Client: Which surface of the target does this minibinder cover? The target is a DUF4365 domain-containing protein from the TACK group of archaea.

Target sequence: MDLKTRYVHSWRRRLGTSRELLVENALRLLGFHVERVGLGVGDNSYIRGWSAREDAFDLKVSRLTGTRIYTVYVEVTGCSLTLEQSRRKLWMLARLNRPAVLVQRSKLDKYERVRPDHPVIIAHVWDPLLRIDWTWIEHIRQNIITELRLAGEPTPYLITPLTIWKPLPRLITEIMSPPLTNLADLIPRPRRR

Starting binder: MDAFERLEDADLEALWSSQEETYLEAFREEFGDDGAAFFRRFEPERRRNWEAWVRVVREARRQ

Structure prediction before any mutation:
Amino acid sequence: MDLKTRYVHSWRRRLGTSRELLVENALRLLGFHVERVGLGVGDNSYIRGWSAREDAFDLKVSRLTGTRIYTVYVEVTGCSLTLEQSRRKLWMLARLNRPAVLVQRSKLDKYERVRPDHPVIIAHVWDPLLRIDWTWIEHIRQNIITELRLAGEPTPYLITPLTIWKPLPRLITEIMSPPLTNLADLIPRPRRR
Amino acid sequence: MDAFERLEDADLEALWSSQEETYLEAFREEFGDDGAAFFRRFEPERRRNWEAWVRVVREARRQ
């Protein structure tokens, strides 16, 4: 059995769906309004997969505070290893001896391409622990330690420090104060293709 | 008041159990019986993480 085939099949049917459901339920328990708006990579459980997948994030999440509604998009990812196992693997692959969270570069590329009308967070699930951490995608952009291409993966991973990642309940207050888009990105400079 | 809070705790425990079962089956399907055993091995740490998270959820609801 090919490992890549097993990952794609699982992503579409079980593990990817499990991560999204966990994040969705956790946000609802915290009092957020949660709407599923996309299908995620490899997900085929939704009717509008094609165009929504290219232009949508996984969730649209909002909170009413006073008379204002604050909204973010959430993109869900995760890791089937524990943090400790991930640290050992990063040492072996990249000689990195610090806690880190890996995020597919394609998530950042999508954010930059789509230029969404609301701020974006990445929610990351440590699957064996059912632990959800999150951060602003703008903070990922600003805190890339390095990139790492894993064998057989279609996109490289951004290695980011664990220190920018936060427990999910911090979103209750931080949703009101998203990071500003860096104006320096409007100045012409080389960009990745 | 106590009955309300106990019902809320029971709802949280039911959600936890449902998520545990869903993930166990996902690990079994993706990685086989060895994956299911791997997922079960971390149950004590998962429980501690859940309990810490529940305290934070309760604090958030108090506000």
């Amino acid at each position: 059995m090919d490992l890549k085939t097993r990952y794609v099949h699982s992503w579409r049917r079980r593990l990817g769906t499990s991560r999204e459901l966990l994040v969705e339920n956790a946000l609802r328990l915290l009092g957020f309004h949660v709407e599923r708006v996309g299908l995620g990579v490899g997900d085929n459980s939704y009717i509008r997969g094609w165009s929504a997948r290219e232009d949508a994030f996984d969730l649209k999440v909002s909170r009413l505070t006073g008379t204002r509604i604050y909204t973010v998009y959430v993109e869900v990812t995760g890791c089937s290893l524990t943090l400790e196992q991930s640290r050992r693997k990063l040492w072996m692959l990249a000689r990195l001896n610090r806690p880190a969270v890996l995020v597919q570069r394609s998530k950042l590329d999508k954010y930059e391409r789509v230029r969404p009308d609301h701020p974006v967070i990445i929610a990351h699930v440590w699957d064996p622990l059912l632990r959800i951490d999150w951060t602003w995608i703008e903070h990922i952009r600003q805190n890339i330690i390095t990139e790492l291409r894993l064998a057989g993966e279609p996109t490289p991973y951004l290695i980011t420090p664990l220190t920018i990642w936060k427990p999910l309940p911090r979103l209750i207050t931080e949703i009101m104060s998203p990071p500003l888009t860096n104006l320096a990105d409007l100045i012409p400079r080389p960009r990745r293709r | 008041m106590d009955a309300f809070e106990r019902l809320e705790d029971a709802d949280l425990e039911a959600l936890w159990s449902s998520q545990e079962e869903t993930y166990l089956e996902a690990f079994r399907e993706e990685f086989g019986d060895d994956g299911a055993a791997f997922f079960r091995r971390f149950e004590p740490e998962r429980r501690r993480n859940w309990e810490a998270w529940v305290r934070v959820v309760r604090e958030a609801r108090r506000q």

Consultant: The binder's two helices cover the target's helical stretch from Arg14 to Leu30, the patch from Asp127 to Leu130, and the surroundings of Ser80 and Pro169. All structures and binding effects here are computed, not measured. Each mutant is made from the best design so far, and its edits are kept only if predicted binding improves.

Client: In the binder's first helix, Glu30 grazes target Ser10 and Leu15, while Phe31 rests on Arg6 and Ser80 and makes a backbone hydrogen bond to Arg6. Does E30K/F31M loosen the binder's hold?

Consultant: Yes, the predicted hold is probably reduced. Lys30 meets target Trp11 and hydrogen-bonds to Ser80, but Met31 finds no lasting contact. Losing the ring may outweigh the lysine's gains, though the edits aren't separated.

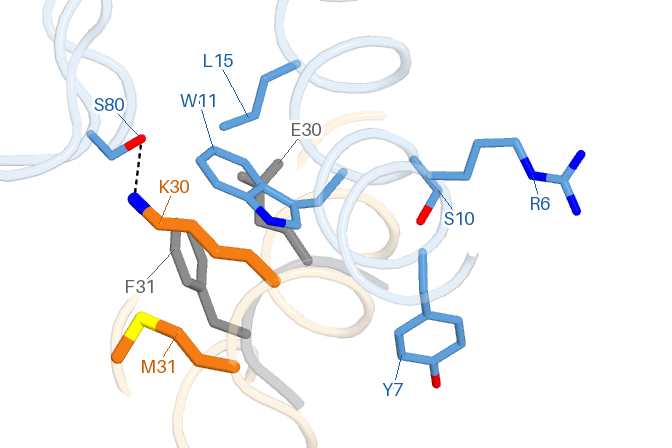
E30K/F31M near target Arg6, Trp11 and Ser80, with old side chains gray, new ones orange and target residues blue. These views use one predicted model apiece and draw its polar contacts as dashes; some don't hold up in repeat predictions, and the text doesn't count them.

Client: Binder Leu15 lies against target Asn25 and Leu29, and Glu45, in the second helix, against Leu129. Is L15Y/E45P favourable or unfavourable?

Consultant: Strongly unfavourable in the prediction, with no reliable placement of the binder. Proline lacks the backbone hydrogen a helix needs, and tyrosine may crowd its site, so either could contribute.

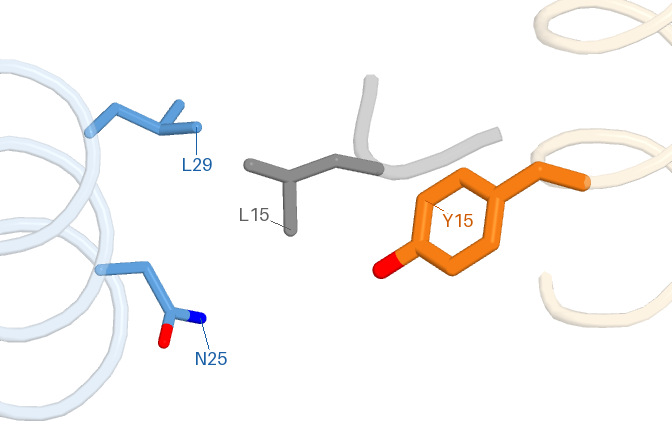
L15Y, laid onto the earlier design's pose, beside target Asn25 and Leu29.

Client: Phe38, in the binder's second helix, sits on target Gln85 and Pro128. Does F38M make a weaker binder?

Consultant: Yes, it is predicted to be weaker. Met38 leaves both partners and only brushes Ser80, although binder Tyr23 gains a hydrogen bond to the backbone of target Arg19. A flat ring probably covers the proline better than a flexible chain does.

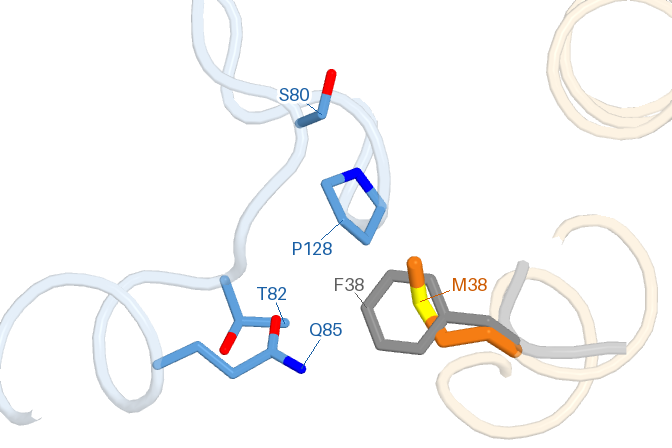
F38M with target Ser80, Gln85 and Pro128.

Client: Its neighbour Phe39 contacts target Pro128 and Leu130. True or false: F39P changes binding very little.

Consultant: False; predicted binding deteriorates sharply, and no dependable pose emerges. The edit removes a ring from a hydrophobic patch and probably distorts the second helix too.

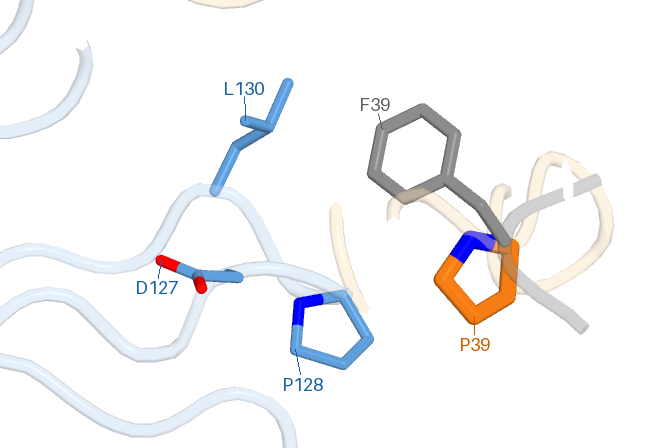
F39P by target Asp127, Pro128 and Leu130.

Client: Further along that helix, Val57 just reaches target Leu29 and Leu30. Does the V57W mutant bind about as well as the best design so far?

Consultant: No, it is expected to bind far worse. Trp57 does settle against Leu30, so the contacts don't explain the loss. The large ring may be awkward to accommodate.

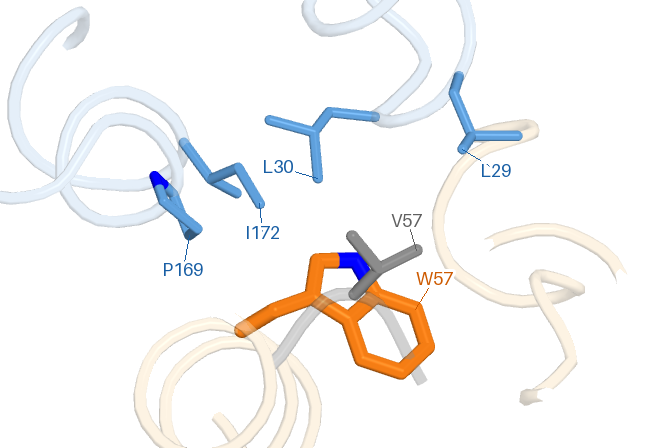
V57W among target Leu29, Leu30, Pro169 and Ile172.

Client: Back to binder Glu30, with its light touch on target Ser10 and Leu15. Does E30M reduce the hold?

Consultant: Yes, the modelled hold is greatly reduced. Met30 lies on target Trp11 and Leu15, but binder Ala26 loses Arg14 and Leu15, and binder Tyr23 loses Arg19. Methionine's new packing may pull the first helix out of position.

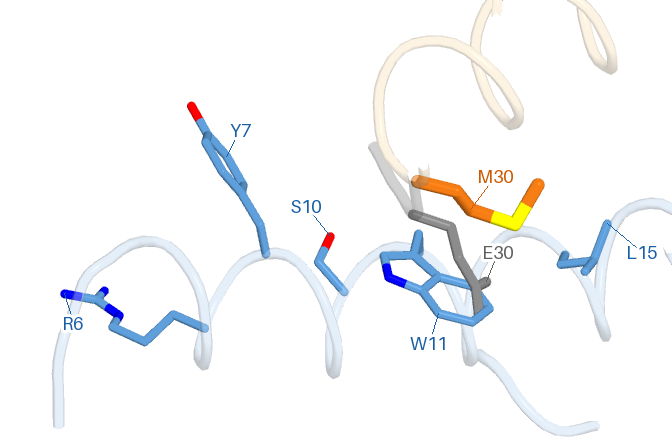
E30M near target Ser10, Trp11 and Leu15.

Client: In the second helix, Phe42 covers target Thr82, Pro128 and Leu129, while Arg55 has no regular partner on the target. How would you rate F42G/R55E?

Consultant: Very unfavourable for predicted binding. Neither new residue keeps contact with the target. F42G is the likelier cause, since glycine leaves a gap and tends to destabilise helices, but the charge reversal could matter too.

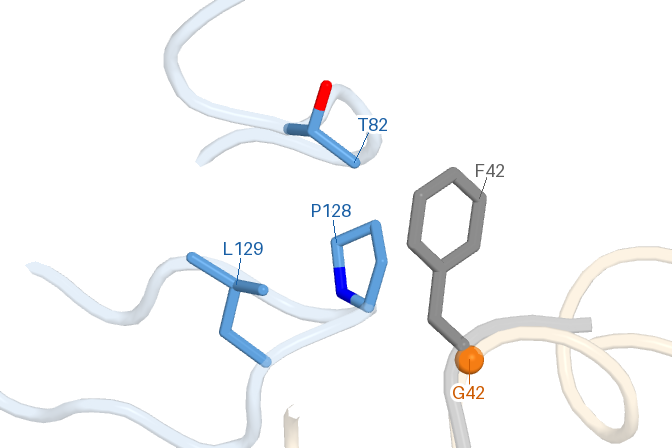
F42G with target Thr82, Pro128 and Leu129.

Client: Binder Arg46 runs along target Pro128, Leu129 and Leu130, hydrogen-bonding to the Pro128 backbone. Binder Ala60 skims Ile172. Does R46A/A60L weaken binding?

Consultant: Yes, the prediction is much weaker. Ala46 retains only Leu129, Leu60 reaches Pro169, and contacts shift along the first helix. Losing arginine's long chain and hydrogen bond is a plausible cause, though A60L may share the blame.

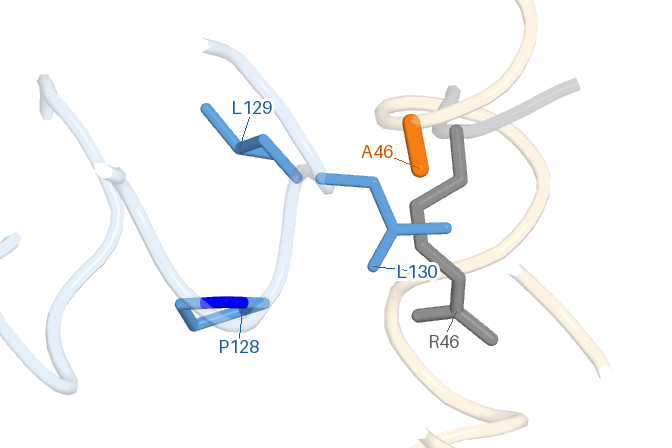
R46A beside target Pro128, Leu129 and Leu130.

Client: Tyr23, in the first helix, nestles among target Leu15, Ser18, Arg19, Leu22, Asp127 and Leu130, with a hydrogen bond to Asp127. True or false: Y23D makes little difference.

Consultant: False; computed binding deteriorates severely, leaving no credible pose. Aspartate is probably too short to fill this leucine-lined pocket, and it would bring a negative charge close to Asp127.

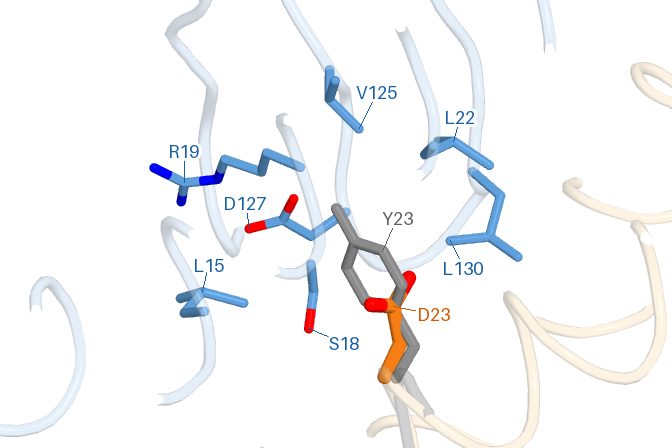
Y23D, laid onto the earlier design's pose, among target Leu15, Leu22, Asp127 and Leu130.

Client: Binder Phe31 contacts target Arg6 and Ser80, and Phe39 contacts Pro128 and Leu130. Suppose I claim that F31L/F39Y binds about as well as the best design so far?

Consultant: The prediction says otherwise: it binds far worse and cannot be placed with confidence. Leucine gives up a flat ring, while tyrosine adds a hydroxyl at a hydrophobic patch. Either might be responsible, however conservative they look.

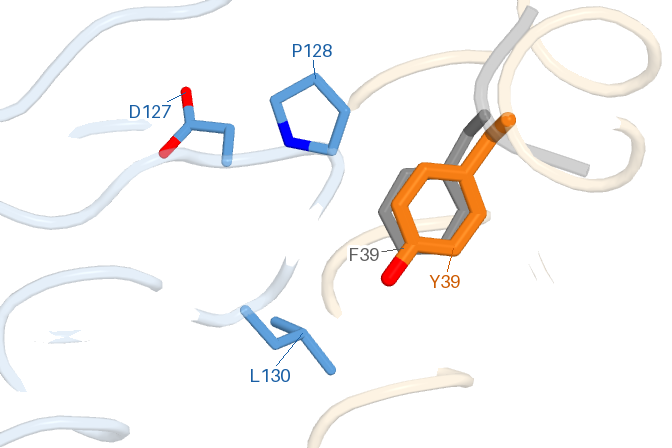
F39Y by target Asp127, Pro128 and Leu130.

Client: Binder Glu20 brushes target Leu130, and Tyr23 occupies that pocket, hydrogen-bonded to Asp127. Does E20V/Y23F loosen the hold?

Consultant: No, the predicted hold becomes firmer, and this is now the best design so far. Val20 still only brushes Leu130. Phe23 keeps most of the pocket contacts and adds Val125, giving up target Leu15 and the hydrogen bond. Given Y23D, the pocket seems to need a ring more than a polar group, but E20V may also deserve credit.

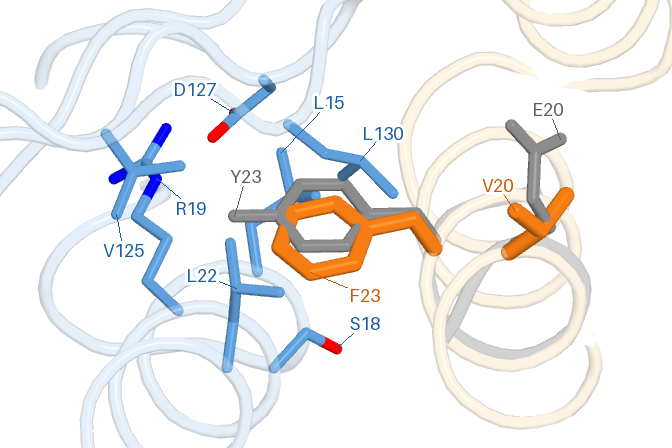
Y23F/E20V with target Leu22, Val125, Asp127 and Leu130.

Client: In that design, binder Glu29 forms a salt bridge with target Arg14. Is E29A favourable or unfavourable?

Consultant: Neither; it looks neutral in the prediction and isn't kept. Ala29 hardly reaches Arg14. Salt bridges at an interface's edge often add little because water competes for both charges, which may apply here.

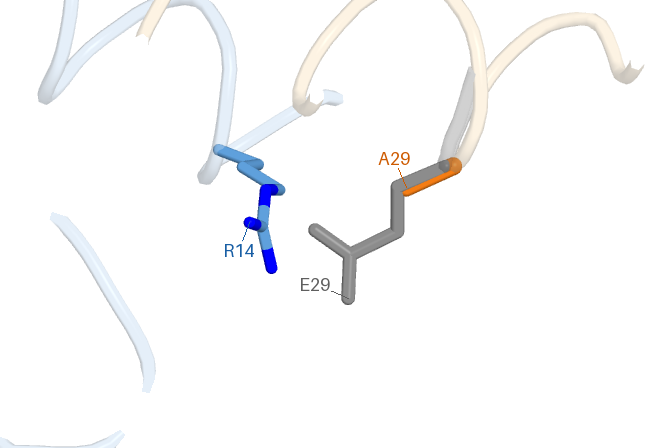
E29A opposite target Arg14.

Client: Thr22, in the binder's first helix, leans on target Ser18. Does T22S make a weaker binder?

Consultant: No, a stronger one by prediction, so it joins E20V/Y23F in the best design so far. Ser22 hydrogen-bonds to Ser18, perhaps because removing the methyl lets the hydroxyl turn toward its partner. The gain comes even though binder Leu12 and Trp16 lose their packing on target Leu29 and Leu130, respectively.

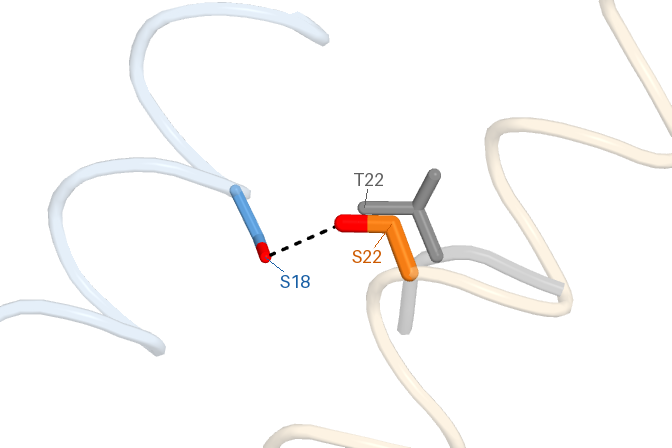
T22S opposite target Ser18.

Client: Binder Leu15 still lies against target Asn25 and Leu29, and binder Val56 against Pro169. True or false: L15K/V56R changes binding very little.

Consultant: False; modelled binding deteriorates. Lys15 keeps both partners, but Arg56 only skims Pro169, and contacts regained elsewhere don't compensate. Both edits put a charge against nonpolar surface, so either could be costly.

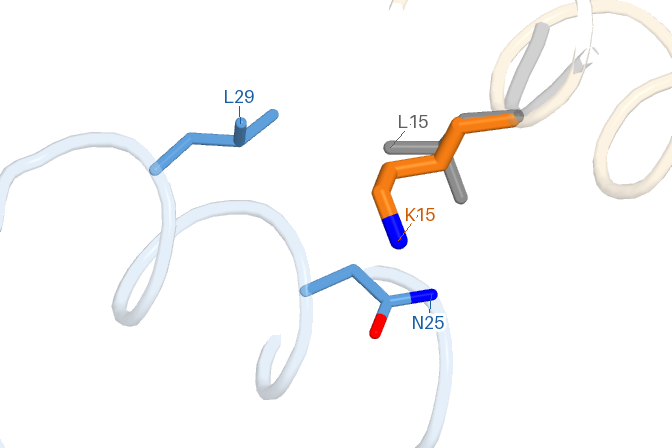
L15K beside target Asn25 and Leu29.

Client: The binder's Ala26 touches target Arg14 and Leu15. Do the A26G mutant and the best design so far bind about equally?

Consultant: Yes, about equally in the prediction, so alanine stays. Gly26 has only faint contact with either residue, suggesting that the methyl contributes little.

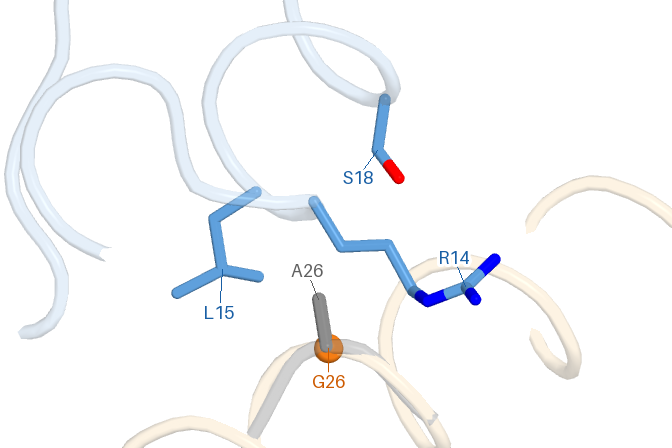
A26G near target Arg14, Leu15 and Ser18.

Client: Binder Glu29 packs and pairs with target Arg14, and Glu30 now rests on target Leu15. Does E29A/E30K reduce the hold?

Consultant: No, the predicted hold is essentially unaffected, and the edits aren't kept. Both new residues meet target Trp11, and the Ala29 backbone hydrogen-bonds to Tyr7, perhaps offsetting the lost contacts. Lysine's acceptability here points toward F31M as the trouble in E30K/F31M, although the backgrounds differ. Why lysine is tolerated at 30 when methionine isn't remains uncertain.

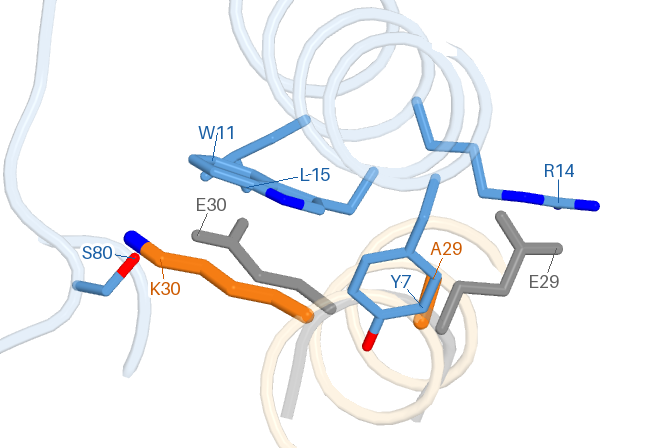
E29A/E30K with target Tyr7, Trp11, Arg14 and Leu15.

Client: Consider L15Y alone, replacing the binder leucine that sits on target Asn25 and Leu29. Favourable or unfavourable?

Consultant: Unfavourable, as computed. Tyr15 keeps both partners, adds target Ala26 and hydrogen-bonds to the backbone of target Leu22. However, binder Ser22 loses its bond to Ser18, and Phe27 and Phe31 both leave Ser80. The bulkier ring probably shifts the helix, gaining locally at the expense of contacts further along.

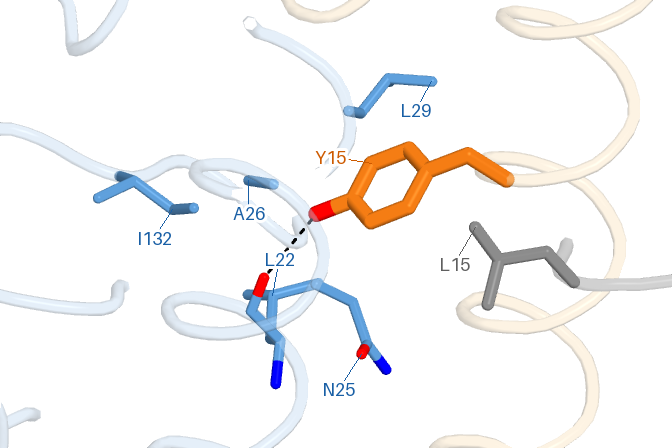
L15Y among target Leu22, Asn25, Ala26 and Leu29.

Client: Which design is best overall?

Consultant: The one carrying E20V/T22S/Y23F. It is predicted to bind far better than the starting design, with a confidently modelled interface.

Final binder: MDAFERLEDADLEALWSSQVESFLEAFREEFGDDGAAFFRRFEPERRRNWEAWVRVVREARRQ

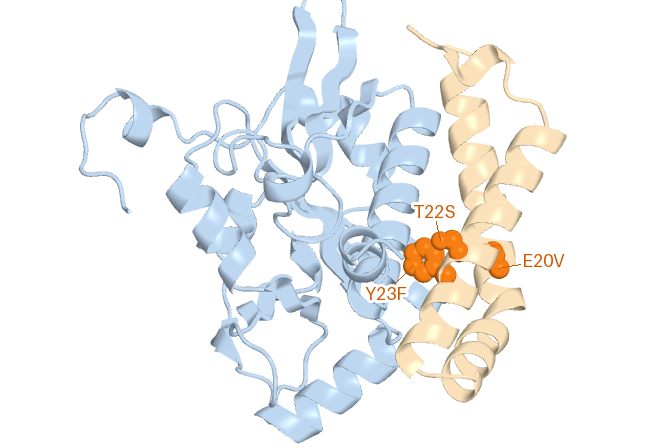
The whole final complex, with the target pale blue, the binder pale orange and side chains that differ from the start as orange spheres.

Client: What does this target want from a binder?

Consultant: The predictions favor an aromatic core. Binder Phe23, introduced together with Val20, fills the pocket around target Leu22, Val125 and Leu130. Phe38, Phe39 and Phe42 surround target Pro128, and Arg46 bonds to its backbone. Phe27 and Phe31 lie on target Leu15 and Ser80, while Trp53, never varied, covers Leu30 and Pro169.

Around that core, they favor serine at binder position 22, facing target Ser18, and modest hydrophobic side chains at 15, 56 and 57. The methyl at 26 and the salt bridge at 29 appear dispensable.

They argue against proline within the helices, aspartate at 23, methionine at 30 or 38, and bulky rings at 15 or 57. Stripping the side chains at 42 or 46, or adding charges at 15 and 56, also looks risky, though that evidence comes from paired edits. In these predictions, a new contact is worth little if it unseats the packing already in place.